Engineer: What stands out on this target, the cyclophilin TM1367-like domain-containing protein from a candidate division WOR-3 bacterium, is a glutamate on a short helix, just past a tryptophan. The binder is an antibody Fv, with heavy chain HC and light chain LC, each numbered sequentially.
Target: MEFLEPKRIKVNIGGVIFRGTLNDTKTATEIYRILPIQSRGEVWGQEIYFYIPVKLENEAPVTEVKLGDIAYWPEGHALCVFLGLTPLSPNTSKLIPAAPVTVVGKVEAKLGDFLKIKQFTVRIEKDLTAQK
Starting design: VH: QVQLQQSDAELVKPGASVKISCKASGYTFTSSSMHWAKQKPEQGLEWIGYIIPIYDYTKYNEKFKGKATLTADKSSSTAYMQLNSLTSEDSAVYFCKRWLSGHWGQGTTLTVSS VL: DIQMTQSPASLSVSVGETVTITCRASENINDFLAWYQQKQGKSPQLLVYAADELEDGVPSRFSGSGSGTQYSLKINSLQSEDFGSYYCQHHTLYGHTFGGGTRLEIK
How does the parent meet that glutamate?

Analyst: The glutamate is target Glu75. HC Ser33 hydrogen-bonds to it, and HC Trp99 lies against it and target Trp73. LC covers the neighboring strands, with LC Glu55 and Asp56 forming salt bridges to target Lys55. All of this, the verdicts included, is a structure prediction model's reading of the interface; none of it is a laboratory measurement.

Engineer: First step, in CDR-L1. Up, down, or flat: binding after LC p.Phe32Arg?

Analyst: Flat, by prediction. Phe32 rests against target Glu42, Tyr49 and Tyr51. Arg32 keeps the first two and hydrogen-bonds to the backbone of target Arg40 and Tyr49, but Tyr51 loses its contacts with both this residue and HC Leu100. New polar contacts probably offset the lost aromatic one. The parent keeps Phe32.

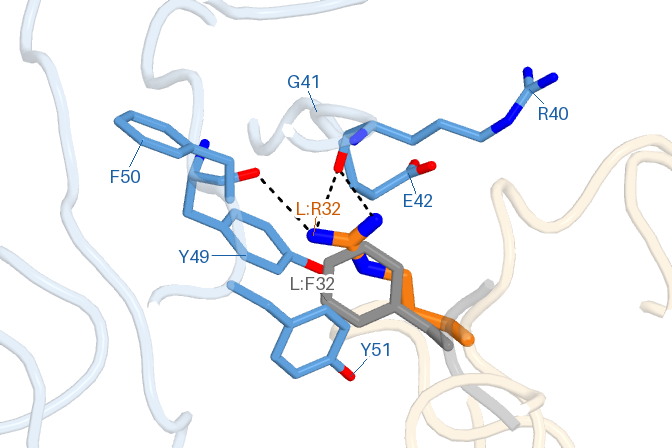
LC p.Phe32Arg, with the old side chain in gray, the new one in orange, and target residues including Arg40, Glu42, Tyr49 and Tyr51 in blue. Throughout, dashed lines are the polar contacts of just the one model drawn; the text follows the consensus of the predictions, so the two can differ.

Engineer: Now CDR-H3. Label the HC p.Ser101Lys variant as gain, loss, or neutral with respect to binding.

Analyst: Gain, as predicted. Ser101 has no steady contact with the target, while Lys101 reaches Glu75. A positive charge beside an acid is a plausible reason. Lys101 joins the parent.

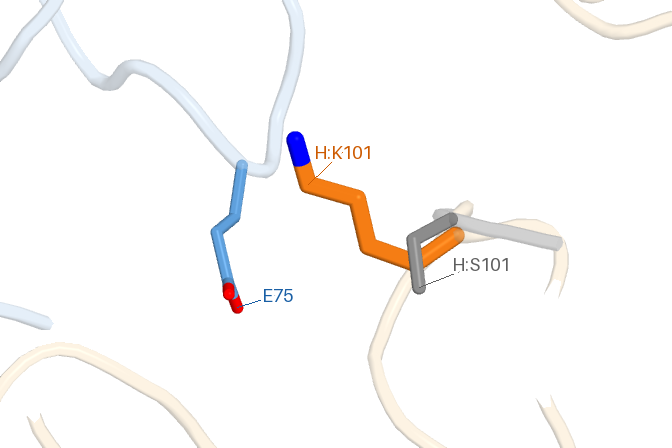
HC p.Ser101Lys beside target Glu75.

Engineer: The next step pairs HC p.Leu100Thr, in CDR-H3, with LC p.Gly95Ser, in CDR-L3. What do they do to binding?

Analyst: Together they strengthen it, the model predicts. Leu100 sits on target Tyr51 and His77, and its backbone hydrogen-bonds to His77. Thr100 gives that up, and its side chain hydrogen-bonds to the backbone of Glu75. LC residue 95 has no steady contact before or after, and HC Ile52 loses its contact with target Ala98. The polar threonine may suit this spot, but the pair isn't separated. Both mutations enter the parent.

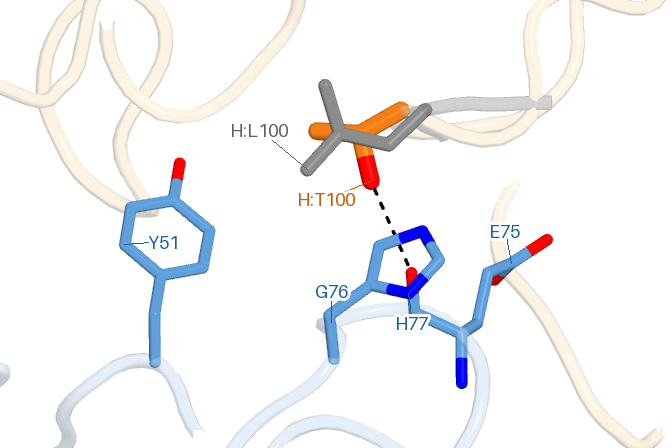
HC p.Leu100Thr near target Tyr51, Glu75, Gly76 and His77.

Engineer: Four mutations now: HC p.Ser31Asp in CDR-H1, HC p.Trp99Tyr in CDR-H3, LC p.Glu53Met in CDR-L2 and LC p.Tyr94Gln in CDR-L3. Is their effect on affinity positive, negative, or null?

Analyst: Positive, by prediction. Ser31 makes only marginal contact, whereas Asp31 hydrogen-bonds to target Asn58. Tyr99 keeps Trp73 and Glu75 and adds Gly76, so a smaller aromatic ring still seems to serve there. LC residue 53 has no steady contact either way. Gln94 holds on to target Trp44 but gives up Val43, Pro87 and a hydrogen bond to the backbone of Gly45. The gain belongs to the set, and all four join the parent.

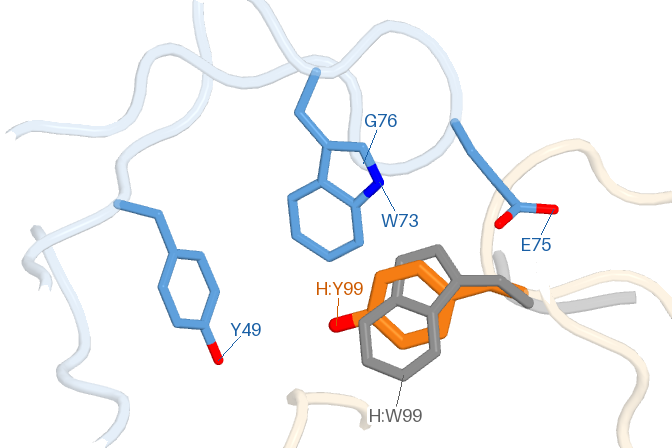
HC p.Trp99Tyr near target Tyr49, Trp73, Glu75 and Gly76.

Engineer: From that parent, take HC p.Asp31Ser, HC p.Tyr55Arg in CDR-H2, HC p.Tyr99Phe and LC p.Phe32Tyr. Do they do anything to binding at all?

Analyst: Yes, they are predicted to weaken it greatly. Ser31 loses the bond to Asn58. Tyr55 touches target Thr63, Leu88 and Ile96 and hydrogen-bonds to the backbone of Pro97; Arg55 keeps Leu88 and Ile96 but bonds to the backbone of Thr63 instead. Phe99 and Tyr32 keep most of their contacts. Elsewhere, HC Ile54 leaves target Pro100 and LC Asp31 leaves Arg40. Swapping an aromatic ring for a charged chain at HC 55 may contribute, though the four are not separated. The parent stands.

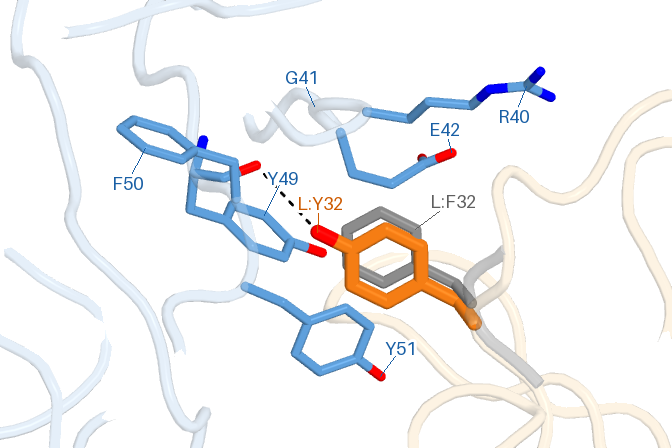
LC p.Phe32Tyr near target Gly41, Glu42, Tyr49 and Tyr51.

Engineer: Next, HC p.Tyr99Thr with LC p.Tyr49Trp, a framework position. Is the interaction with the target likely to be reinforced by them?

Analyst: No, likely undermined, and the predicted drop is large. Thr99 keeps Glu75 but loses Trp73 and Gly76. LC Trp49 keeps the tyrosine's contact with target His77 and adds Tyr51. Threonine is probably too small to cover Trp73, but the tryptophan's share is unknown. The parent is unchanged.

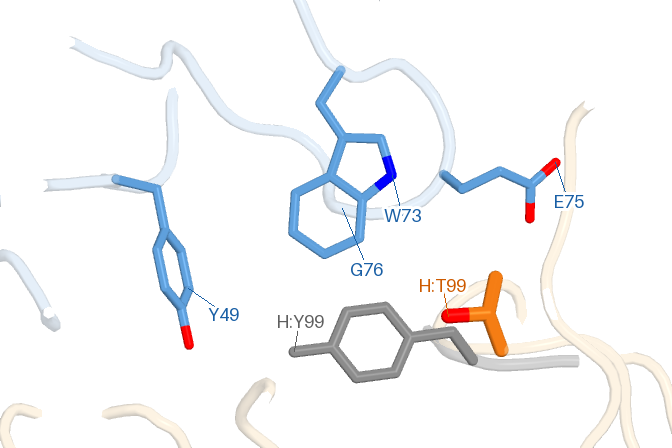
HC p.Tyr99Thr near target Tyr49, Trp73, Glu75 and Gly76.

Engineer: The same framework position, alone. Up, down, or flat: binding after LC p.Tyr49Arg?

Analyst: Down, by prediction, though not drastically. Arg49 still touches His77, but it brings a positive charge close to target Lys55. Repulsion between like charges is the likely reason. Tyr49 stays in the parent.

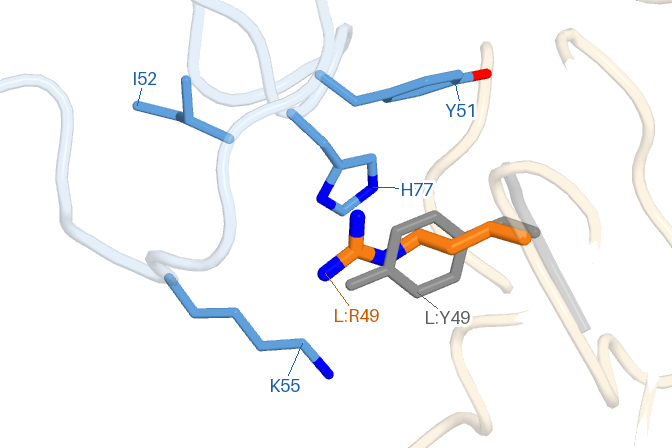
LC p.Tyr49Arg near target Tyr51, Lys55 and His77.

Engineer: Label the variant with HC p.Ser33Asn, HC p.Tyr99Gln, LC p.Asp31Ser and LC p.Phe32Arg as gain, loss, or neutral.

Analyst: Loss, and a large one as predicted. The model can't place this variant reliably, so there are no new contacts to read. At stake in the parent are the Ser33 backbone bond to Glu75, Tyr99 on Trp73, the LC Asp31 salt bridge with Arg40, and Phe32 against target Gly41, Glu42, Tyr49 and Tyr51. Serine can't replace the charge of Asp31, which may matter, but the blame can't be divided. None of the four is kept.

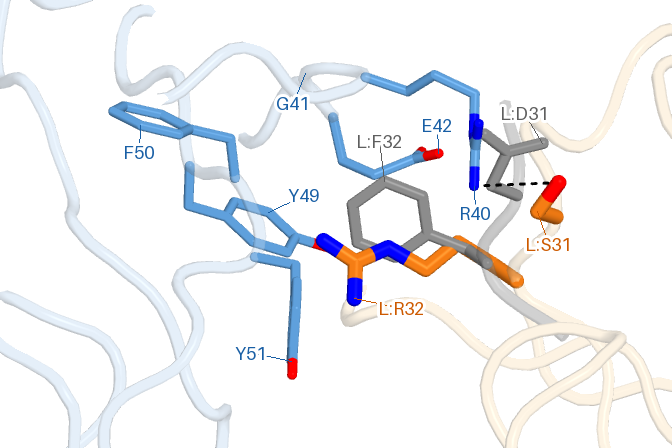
LC p.Phe32Arg and p.Asp31Ser near target Arg40, Glu42, Tyr49 and Tyr51.

Engineer: What do HC p.Tyr55Ser, LC p.Phe32Lys, LC p.Leu93Tyr and LC p.Gln94Leu do to binding?

Analyst: They weaken it severely, the model predicts, and again it settles on no dependable arrangement. In the parent, LC Leu93 nestles among target Trp44, Tyr49, Trp73 and Ala98, and its backbone hydrogen-bonds to Tyr49. The mutations put that contact, the Tyr55 contacts and the Phe32 contacts at risk together, so no single cause emerges. The parent holds.

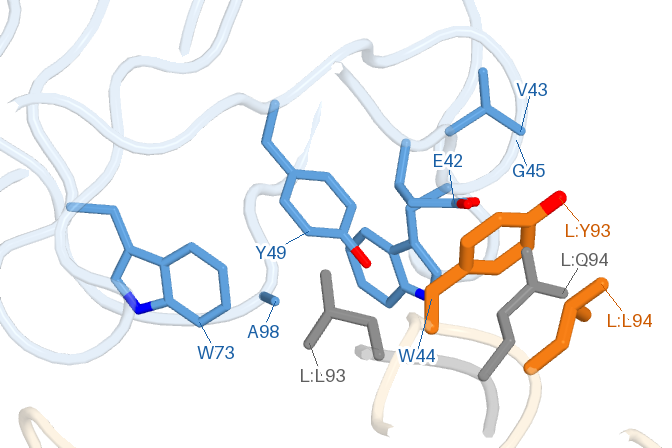
LC p.Leu93Tyr and p.Gln94Leu, laid onto the earlier design's pose, near target Trp44, Tyr49, Trp73 and Ala98.

Engineer: Then isolate one of them. Is the effect of HC p.Tyr55Ser on affinity positive, negative, or null?

Analyst: Negative, and strongly so by prediction. Ser55 keeps only Leu88, losing Thr63, Ile96 and the bond to the backbone of Pro97. HC Asp31 also loses Asn58, and Ile54 loses Pro100. Serine is probably too small to fill the tyrosine's place. Tyr55 remains in the parent.

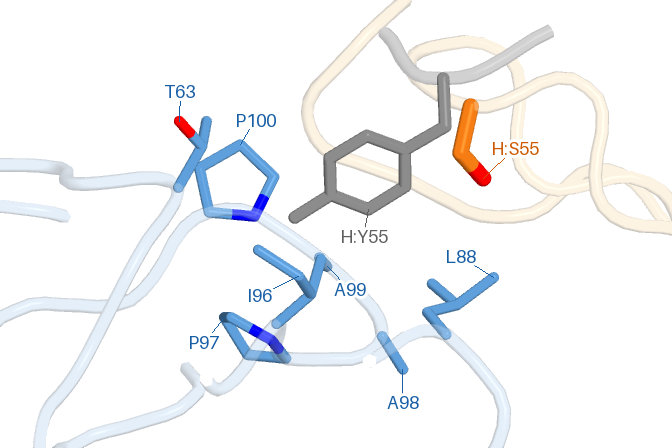
HC p.Tyr55Ser near target Thr63, Leu88, Ile96 and Pro97.

Engineer: HC p.Asp31Tyr together with HC p.Arg98Phe, in CDR-H3: do they do anything to binding at all?

Analyst: Yes, they are predicted to weaken it. Tyr31 trades Asn58 for target Pro61 and Pro100. Arg98 has a salt bridge with Glu75, whereas Phe98 scarcely meets that residue, and HC Ser33 and Lys101 lose their contacts with it too. Losing a positive charge opposite an acid is a likely factor, though the two mutations aren't separated. The parent keeps Asp31 and Arg98.

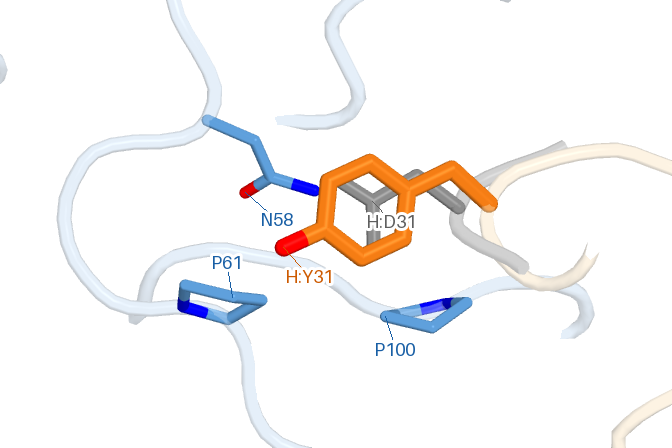
HC p.Asp31Tyr near target Asn58, Pro61 and Pro100.

Engineer: Is the interaction likely to be reinforced by HC p.Ser33Asp, HC p.Tyr55Thr, LC p.Phe32His and LC p.Ala50Pro, the last in CDR-L2?

Analyst: No, likely undermined, with a large predicted drop. The model gives no trustworthy placement. In the parent, Ala50 touches Tyr51, and the other three positions carry the contacts already described. Threonine, like serine, is much smaller than Tyr55, and Asp33 would bring a negative charge toward Glu75; either could hurt. The parent is unchanged.

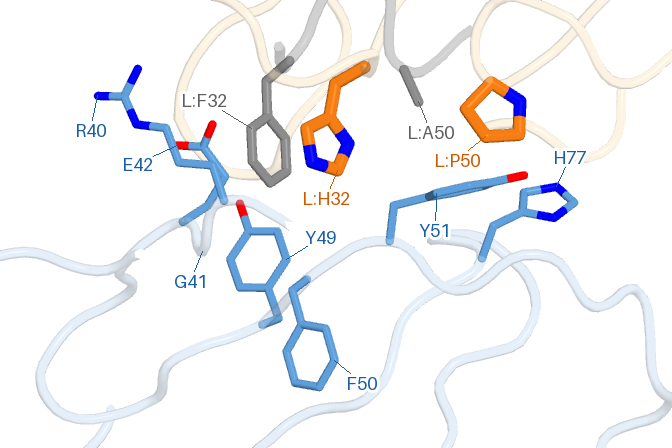
LC p.Phe32His and p.Ala50Pro near target Glu42, Tyr49, Tyr51 and His77.

Engineer: Back to the framework. Up, down, or flat: binding after LC p.Tyr49Leu?

Analyst: Down, by prediction. Leu49 keeps His77 and even adds Tyr51, while LC Asn30 loses its hydrogen bond to Glu42. Those contacts only partly account for the result. Tyr49 stays.

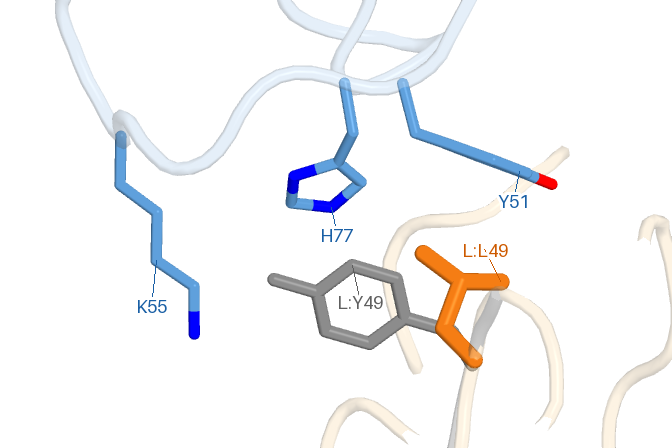
LC p.Tyr49Leu near target Tyr51, Lys55 and His77.

Engineer: Label the variant with HC p.Ile52Tyr and HC p.Tyr57Gln, both in CDR-H2, plus LC p.Asn30Arg and LC p.Leu93His.

Analyst: Loss, predicted to be large. Tyr52 keeps Ala98 and adds Ala99, Gln57 keeps Leu88, and His93 keeps all of the leucine's contacts. Arg30 leaves Arg40 but gains a salt bridge with Glu42 and a hydrogen bond to the backbone of Gly41. HC Asp31 loses Asn58, and Ser32 loses Glu75. The contacts don't explain so large a drop. The parent stands.

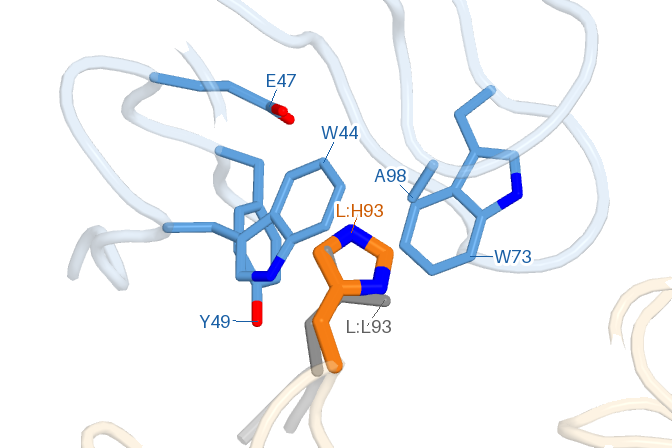
LC p.Leu93His near target Trp44, Glu47, Tyr49 and Trp73.

Engineer: What do HC p.Thr100Leu and LC p.Tyr49Leu do together?

Analyst: They weaken binding greatly, the model predicts. Leu100 regains Tyr51 and His77 but loses the bond to the backbone of Glu75. Leu49 behaves as it does alone, with Asn30 again losing Glu42. Since the predicted loss is larger than for Leu49 alone, the return to leucine at HC 100 probably adds a cost. Neither is kept.

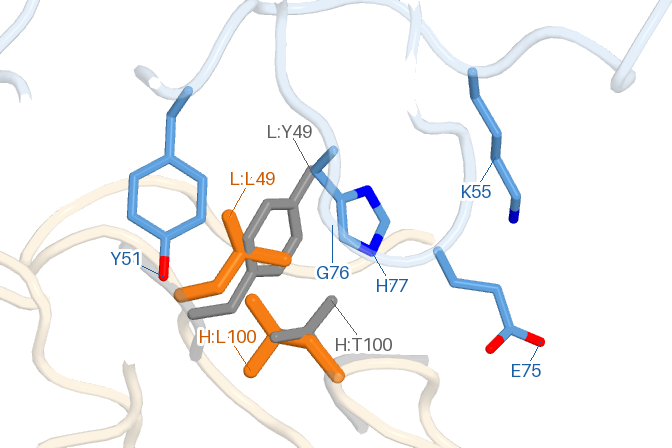
HC p.Thr100Leu and LC p.Tyr49Leu near target Tyr51, Lys55, Glu75 and His77.

Engineer: And HC p.Ser32Leu, HC p.Thr100Val, LC p.Asn30Tyr and LC p.Thr92Arg: positive, negative, or null?

Analyst: Negative, by a wide predicted margin, with no reliable placement to examine. In the parent, Ser32 touches Glu75, Thr100 bonds to its backbone, Asn30 meets Arg40 and Glu42, and Thr92 touches Glu42. Valine can't make threonine's side-chain hydrogen bond, which may be part of it. The parent is unchanged.

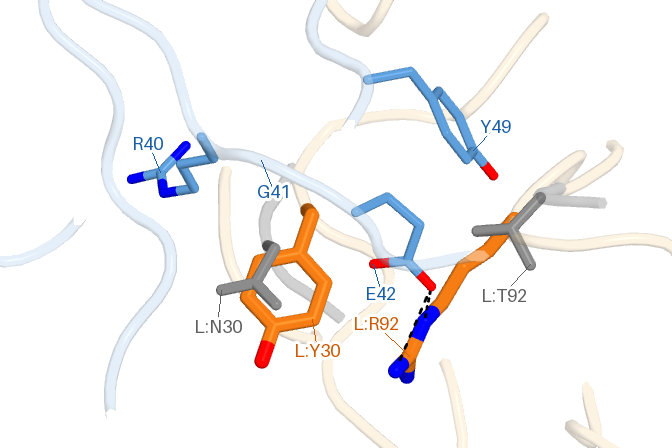
LC p.Asn30Tyr and p.Thr92Arg near target Arg40, Gly41, Glu42 and Tyr49.

Engineer: So which design comes out on top?

Analyst: The parent carrying HC Asp31, Tyr99, Thr100 and Lys101 with LC Met53, Gln94 and Ser95. It is predicted to bind far better than the starting design.
Best design: VH: QVQLQQSDAELVKPGASVKISCKASGYTFTDSSMHWAKQKPEQGLEWIGYIIPIYDYTKYNEKFKGKATLTADKSSSTAYMQLNSLTSEDSAVYFCKRYTKGHWGQGTTLTVSS VL: DIQMTQSPASLSVSVGETVTITCRASENINDFLAWYQQKQGKSPQLLVYAADMLEDGVPSRFSGSGSGTQYSLKINSLQSEDFGSYYCQHHTLQSHTFGGGTRLEIK

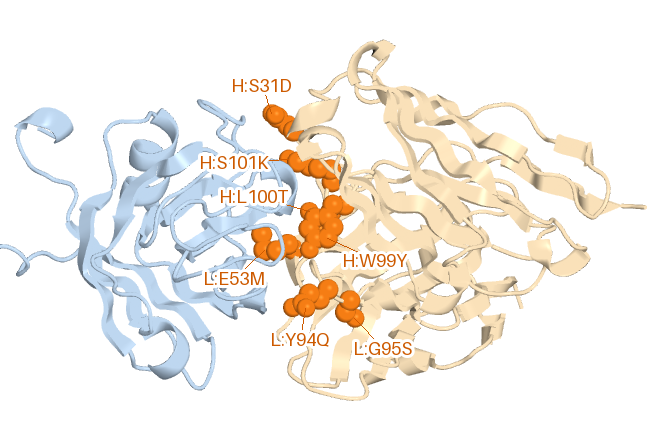
The whole complex, target in pale blue and binder in pale orange, with side chains that differ from the start as orange spheres.

Engineer: What does this target want from a binder?

Analyst: The predictions favor a large aromatic at HC 55, reaching Thr63, Leu88, Ile96 and the backbone of Pro97. Serine there is costly on its own, and arginine and threonine appear only in failing sets. Around Glu75 they favor positive charge: Lys101 helps by itself, while the case for Arg98 rests on a paired mutation. Threonine looks better than leucine at HC 100. At HC 99, tyrosine suits Trp73; threonine, glutamine and phenylalanine all sit in weaker sets, so their own effects stay open.

On LC, keep Tyr49, since arginine and leucine each cost something alone, and avoid adding positive charge near Lys55. Acids at LC 31, 55 and 56 match Arg40 and Lys55, though 55 and 56 are never varied and 31 changes only in company. Leu93 offers a greasy side chain to Trp44 and Trp73, but its replacements are never isolated. Phe32 is less clear: arginine is neutral there in the starting design, and later changes come only in sets. Kept contacts are no guarantee either, as the step with LC His93 shows.